# Reshaping a nanobody against a DUF3888 protein

The target is a DUF3888 domain-containing protein from Bacillales.

Target sequence: MLKRMLITVSMLSLLFSHAVYAGSVHTPPDKPEQDSKELMYQDMLMLFLLPHMQQKIDEIYAPLLKSSPEIYPYFVDVQDVQRVNGFRGFHFLITLNVVPTVGPHIAVGEDRLTFDISPVNPHNVKLISWKHLKDPKKSDFPPNYQDLLKR

Starting nanobody, numbered sequentially along its chain: EVQLVESGGGLVQPGGSLRLSCAASGFSISNARMSWVRQAPGKGLEWIGTIIRSGSTYYNPSLKSLVTISRDNSKNTLYLQMNSLRAEDTATYYCAAIHFVEEGGDSTHNSYWGQGTTVTVSS

Computed backbone of the complex, before any changes:
């Protein structure tokens, strides 16, 4: 009867752990921010997933915007990660919260995507579900950029 | 009511430094992605950089060596430090926010923009 393998609470715990891994917390103005290795690995994973995210985002926003929005890997939040087939099994589900942007990083929406990562998928990646959370609206844009909306 | 109010703009000589402030009210900047964006006269908007909720910062690569973004969550204020200013840095500087909220277990957000503060770099 249980069909869900999502661990939403676990994702919140992982995000809390990232806050404790505070290399990204504000430092004094005269010191550079430090990247953790965990953040670097997450950024690299987002970069590899980027074409798959972008393909779906292009489809979602085509009727809403005059131009396709862009995804920046550092604006993607990982909501949930789980390994399906036990210790060292190479089947994962990852749920991402994506905030696509236009122009100078103007946020125009929000979408949640779940990918199945497994050797049985073409290129190891398959989008298995998605939820469109927010449409673009005029208040997202400064006055000079509102003409990007389709009515 | 949400407001973002930029301040600290003005006239500065080439080679000078300036710190801009953005005071936020109506939400906590600790739960927001905060950005600086500028518009030079006759130009489009240019992204300067962003501080995300965790405190990590990301910069336009062409500006990274010249600017530093920071925040003070206890004052609910975002900062932009600019150094070695040049005439081409003359612009209106905007603060922008994406405030994340939860509704029914789903993440959503609201976007806000300030009115801008003008920096003129001239001898």
């Amino acid at each position: 009867m249980l069909k869900r393998m999502l661990i939403t609470v676990s994702m919140l715990s992982l995000l809390f752990s990232h806050a404790v891994y505070a290399g990204s917390v504000h430092t004094p103005p005269d010191k550079p921010e430090q990247d953790s290795k965990e953040l670097m690995y997450q950024d690299m994973l987002m970069l590899f997933l980027l074409p798959h995210m972008q393909q779906k985002i292009d489809e979602i926003y085509a009727p809403l915007l005059k131009s396709s929005p862009e995804i920046y890997p550092y604006f993607v939040d990982v909501q949930d990660v789980q390994r399906v087939n036990g210790f060292r099994g190479f089947h994962f589900l990852i749920t991402l919260n994506v905030v696509p942007t236009v122009g100078p990083h103007i946020a125009v929406g929000e979408d949640r995507l779940t990918f199945d990562i497994s050797p049985v998928n073409p290129h190891n990646v398959k989008l298995i579900s998605w939820k469109h959370l927010k449409d673009p609206k005029k208040s997202d844009f400064p006055p000079n950029y509102q003409d990007l909306l389709k009515r | 009511e949400v407001q973002l109010v930029e301040s600290g703009g003005g006239l500065v000589q080439p080679g000078g430094s300036l710190r801009l402030s953005c005071a936020a009210s109506g939400f906590s900047i600790s739960n927001a992605r905060m950005s600086w964006v500028r518009q030079a006269p006759g130009k489009g908007l240019e992204w300067i950089g962003t501080i995300i909720r965790s405190g990590s910062t990301y910069y336009n690569p062409s500006l990274k060596s010249l600017v530093t973004i920071s925040r003070d969550n206890s004052k609910n204020t975002l900062y932009l430090q600019m150094n070695s200013l040049r005439a081409e840095d003359t612009a209106t500087y905007y603060c922008a926010a994406i405030h994340f909220v939860e509704e029914g277990g789903d993440s959503t957000h609201n976007s806000y923009w300030g009115q801008g503060t003008t920096v003129t770099v001239s001898s």

Every structure and every verdict on binding here comes from prediction, not measurement.

## Trial 1: S107M

S107M replaces a CDR3 serine that grazes target N97, E110, R112 and L133. The variant ranks far lower than the starting design, which remains the incumbent. It has no reliable pose, but methionine may be too long or too hydrophobic for this largely polar spot.

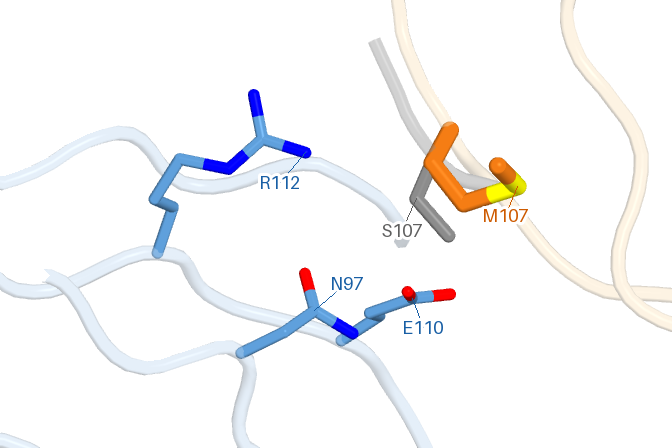
S107M laid onto the incumbent's pose, with the old side chain gray, the new one orange and target N97, E110 and R112 blue. In every panel, a dashed line is a polar contact in that particular model; the text follows the consensus of the predictions, so the two can differ.

## Trial 2: R53N

In CDR2, R53N removes an arginine that forms a salt bridge with target D77. Predicted binding is essentially unchanged, and the incumbent stays. The asparagine only brushes target K31, so the bridge appears dispensable.

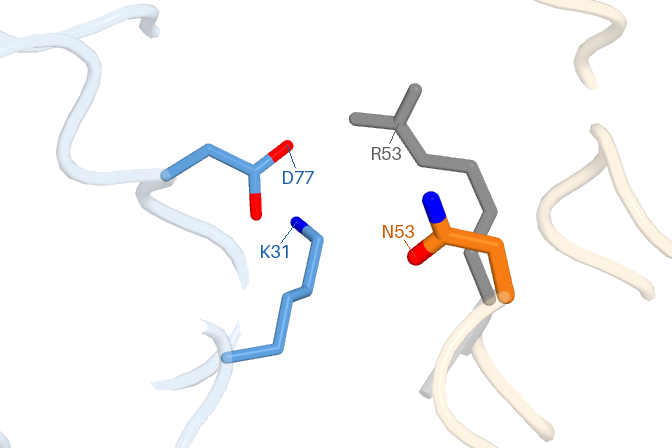
R53N with target K31 and D77.

## Trial 3: S107T

S107T adds a methyl group to the serine lying against target N97, E110, R112 and L133. This is predicted to impair binding and is dropped. The pose is uncertain, but since threonine keeps the hydroxyl, added bulk is the likeliest liability it shares with methionine.

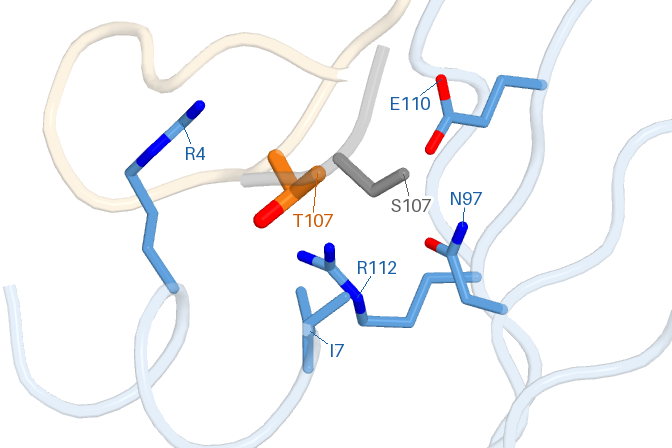
S107T with target R4, I7, N97, E110 and R112.

## Trial 4: S28T

S28T alters a CDR1 serine with no lasting target contact. It ranks about level with the incumbent and is not adopted. Threonine makes no stable contact either, which probably explains the indifference, although binder S111 loses its packing on target D140.

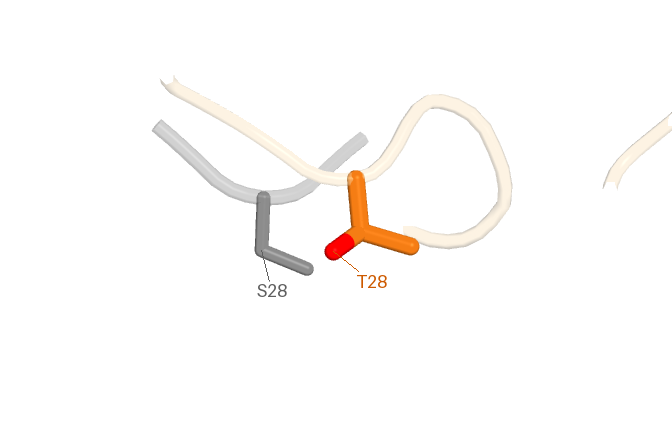
S28T, with no target residue near enough to draw.

## Trial 5: S56Y and D106F

S56Y changes a CDR2 serine without a regular partner, while D106F replaces a CDR3 aspartate that forms salt bridges with target R112 and K131 and rests on L133. Together they are predicted to impair binding severely, and neither is kept. No dependable pose emerges. Losing the charge pairing is the natural suspect, but the two effects cannot be separated.

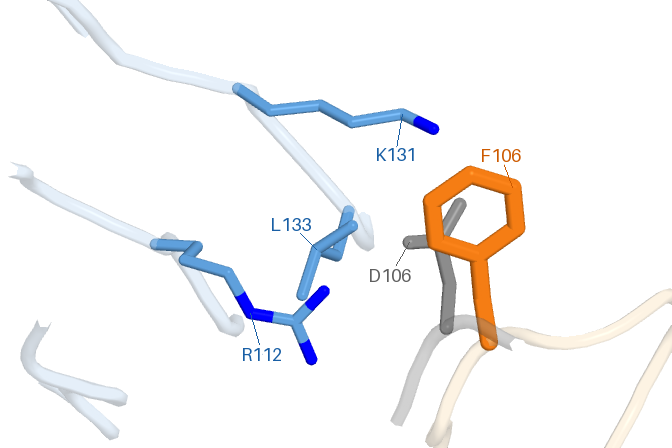
D106F laid onto the incumbent's pose, with target R112, K131 and L133.

## Trial 6: Y58W

Y58W enlarges the CDR2 ring that sits against target Y74. The incumbent holds, as this variant ranks lower. It cannot be placed with confidence; perhaps the indole fits poorly where a phenol lay.

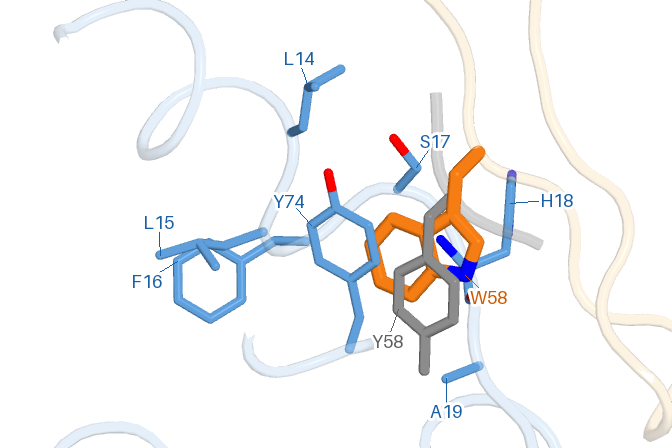
Y58W with target Y74 and the stretch from L14 to A19.

## Trial 7: Y58L

Y58L exchanges the same partner of target Y74 for a branched aliphatic side chain. Leucine is also predicted to impair binding and is discarded. Again the pose is unresolved, but both results suggest that tyrosine's shape or hydroxyl matters beyond simple hydrophobicity.

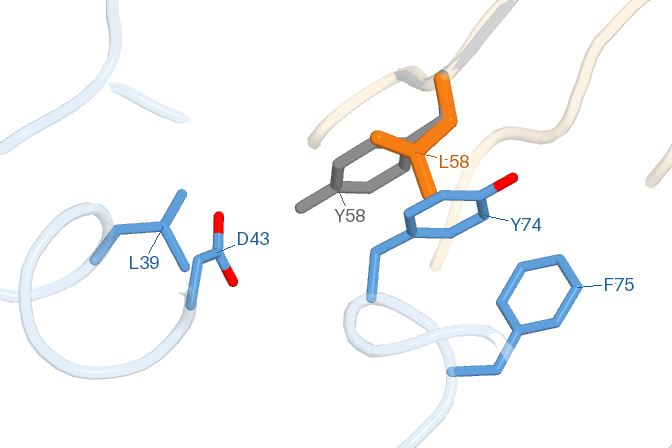
Y58L laid onto the incumbent's pose, with target L39, D43, Y74 and F75.

## Trial 8: S111R

S111R puts a positive charge where a CDR3 serine contacts target D140. The design ranks far lower, so serine stays. There is no trustworthy pose to inspect. Despite the neighbouring acid, arginine may simply need more room than the site offers.

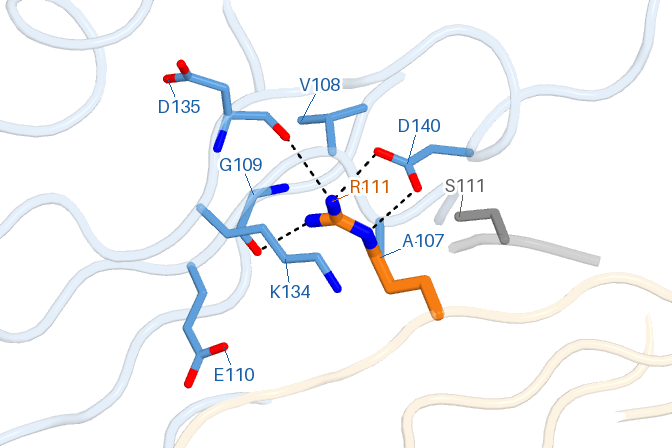
S111R with target residues including A107, E110, K134, D135 and D140.

## Trial 9: R33Y and I98Y

R33Y replaces a CDR1 arginine that lies on target F75 and hydrogen-bonds to its backbone; I98Y replaces a CDR3 isoleucine touching target A107. The pair is predicted to improve binding, giving a new incumbent.

In a shifted pose, Y33 keeps the packing on target F75 and hydrogen-bonds to the backbone of Y74. Binder Y98 spans target V99, A107 and K134 and bonds to the G109 backbone. Binder T50 moves from target F75 to Y74, and binder I52 also leaves F75. Tyrosine's broad ring and polar tip plausibly suit this mix of hydrophobic side chains and accessible backbone, though neither replacement can be credited alone.

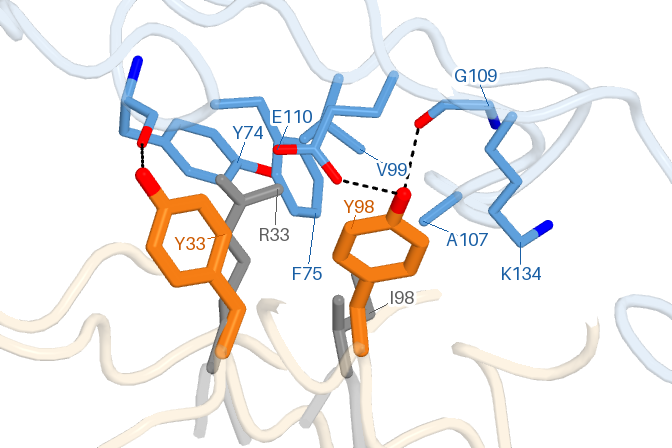
R33Y and I98Y with target Y74, F75, V99, A107, G109, E110 and K134.

## Trial 10: S111F

S111F replaces a serine that now both touches and hydrogen-bonds to target D140. It ranks lower and is set aside. The pose moves, and the ring meets target A107, V108, G109, K134 and D140 without that hydrogen bond. As with arginine, bulk probably disturbs the nanobody's seating.

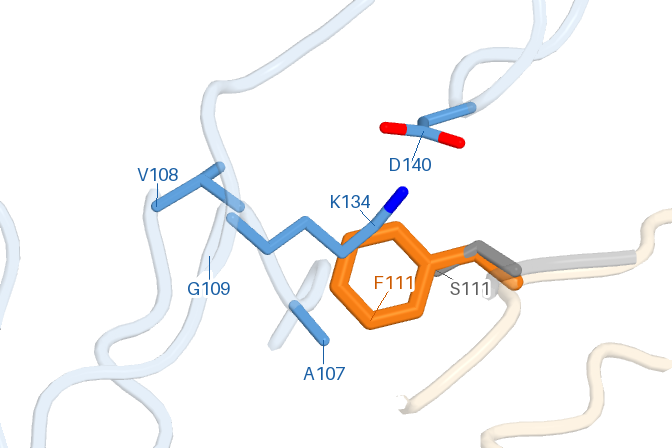
S111F with target A107, V108, G109, K134 and D140.

## Trial 11: S54D

S54D introduces an acid at a CDR2 position lacking any persistent contact. The variant ranks higher and becomes the incumbent. D54 only skims target P32, but the pose shifts: binder T50 regains target F75, while binder W47 loses target Y74. These contacts do not clearly explain the gain.

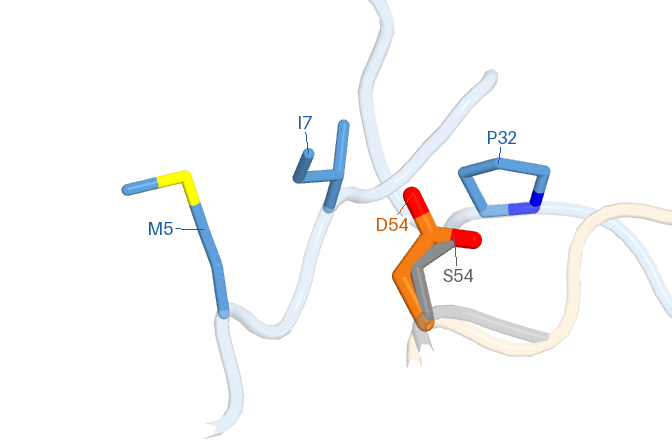
S54D with target M5, I7 and P32, the old binder laid onto the new pose.

## Trial 12: R53M

R53M substitutes a neutral, flexible chain for the arginine paired with target D77. Binding is predicted to improve, and methionine is carried forward.

M53 itself finds no steady partner. As the pose adjusts, binder Y33 gains packing on target Y74, and binder Y98 trades target V99 for F75. A hydrogen bond to target E110 passes from binder Y98 to H109. Asparagine also removed the salt bridge, without benefit, so the gain may be an indirect effect of methionine or depend on the intervening replacements.

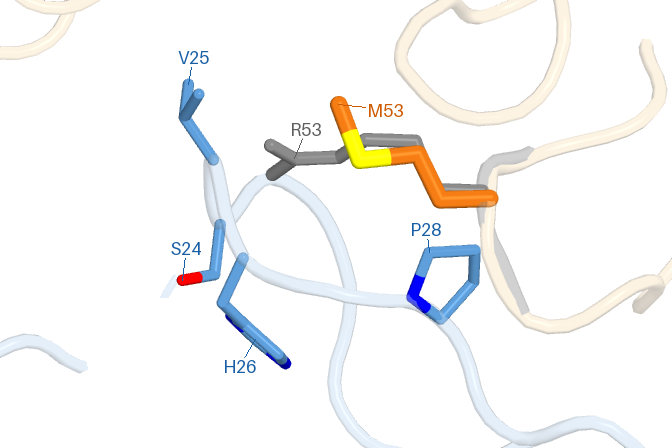
R53M with target S24, V25, H26 and P28, the old binder laid onto the new pose.

## Trial 13: T108I

In CDR3, T108I replaces a threonine in glancing contact with target E110 and L133. Ranking higher, this design takes over as incumbent. I108 settles against target L133 and K134, probably because its larger hydrocarbon surface suits the leucine and the lysine's aliphatic stem. Elsewhere, binder M53 reaches target R4, and binder L45 loses a backbone hydrogen bond to target Y145.

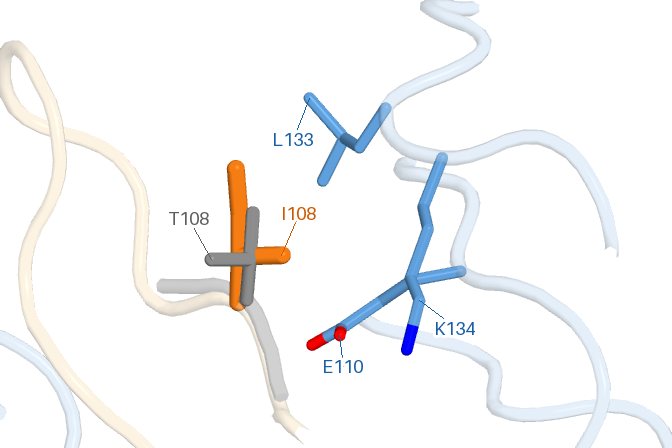
T108I with target E110, L133 and K134.

## Trial 14: D54S and I108T

D54S and I108T restore two starting residues, removing an aspartate that brushes target K31, P32 and E33 and the isoleucine on target L133 and K134. The reversal is predicted to impair binding, and the incumbent stands. T108 holds target L133 but not K134, S54 has no stable contact, and binder M53 leaves target R4. This agrees with the earlier gains without showing which matters more.

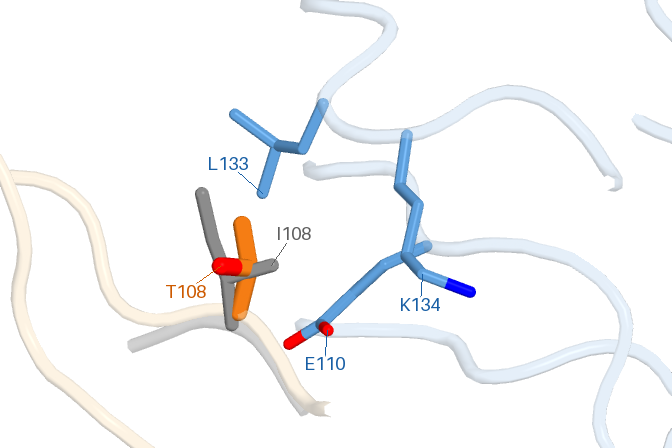
I108T with target E110, L133 and K134.

## Trial 15: F100Y and V101L

F100Y adds a hydroxyl to a CDR3 ring resting on target R4 and V99, and V101L lengthens its neighbour, which has no consistent contact. The combination ranks far lower and is rejected.

Y100 hydrogen-bonds to target D77 instead of packing, while L101 remains unengaged. The altered pose adds contacts for binder I52 and Y98, but separates binder M53, I108 and H109 from target R4, L133 and V99, respectively. The hydroxyl may draw the ring from its seat, although leucine could also contribute.

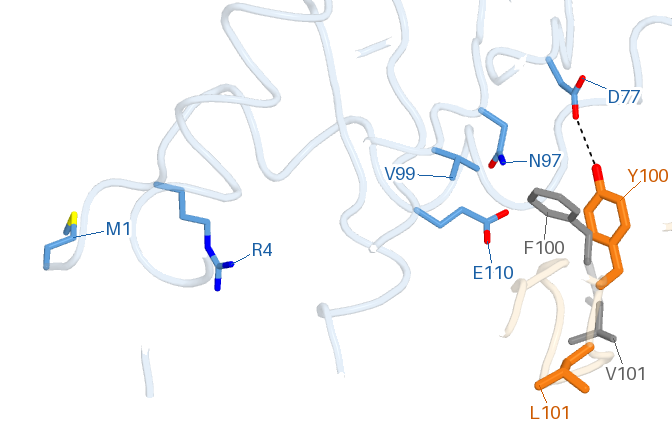
F100Y and V101L with target M1, R4, D77, N97, V99 and E110.

## Trial 16: S111F

S111F returns on the current incumbent, whose serine still lies against target D140. This time it is predicted to impair binding sharply, and serine is retained. The ring contacts target I106, A107 and D140 in a displaced pose. Binder I52 gains target Y74, but binder M53, D106 and I108 lose their packing on target R4, L133 and K134, respectively. Bulk here seems to unsettle contacts elsewhere.

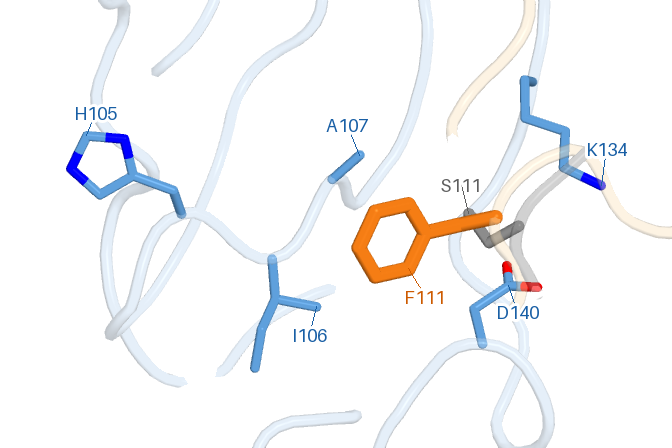
S111F with target H105, I106, A107, K134 and D140.

## The resulting design

The best design carries R33Y, R53M, S54D, I98Y and T108I. It ranks far higher than the start, with a confidently predicted interface.

Final sequence: EVQLVESGGGLVQPGGSLRLSCAASGFSISNAYMSWVRQAPGKGLEWIGTIIMDGSTYYNPSLKSLVTISRDNSKNTLYLQMNSLRAEDTATYYCAAYHFVEEGGDSIHNSYWGQGTTVTVSS

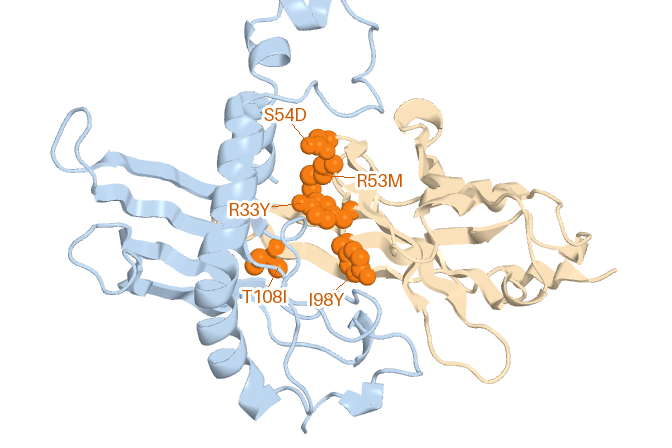
The whole final complex, with the target pale blue, the binder pale orange and side chains differing from the start as orange spheres.

## What this target wants

The predictions favor tyrosines around target Y74 and F75: binder Y58, and Y33 and Y98 as a pair. Framework residues L45, W47 and W113, never varied, lay hydrophobic side chains across target P104, H105, I106, P142 and Y145.

In CDR3, the favored arrangement has an acid at 106 facing target R112 and K131, isoleucine at 108 against target L133 and K134, and phenylalanine at 100 on target R4 and V99, though the evidence for 100 and 106 comes from paired replacements. Binder H109 adds hydrogen bonds to target E110 and K134. In CDR2, M53 and D54 are preferred for less obvious reasons, and the salt bridge to target D77 looks unnecessary.

The predictions argue against enlarging binder S107 or S111, or exchanging Y58 for tryptophan or leucine. At position 111 especially, a side chain can touch more of the target and still weaken predicted binding.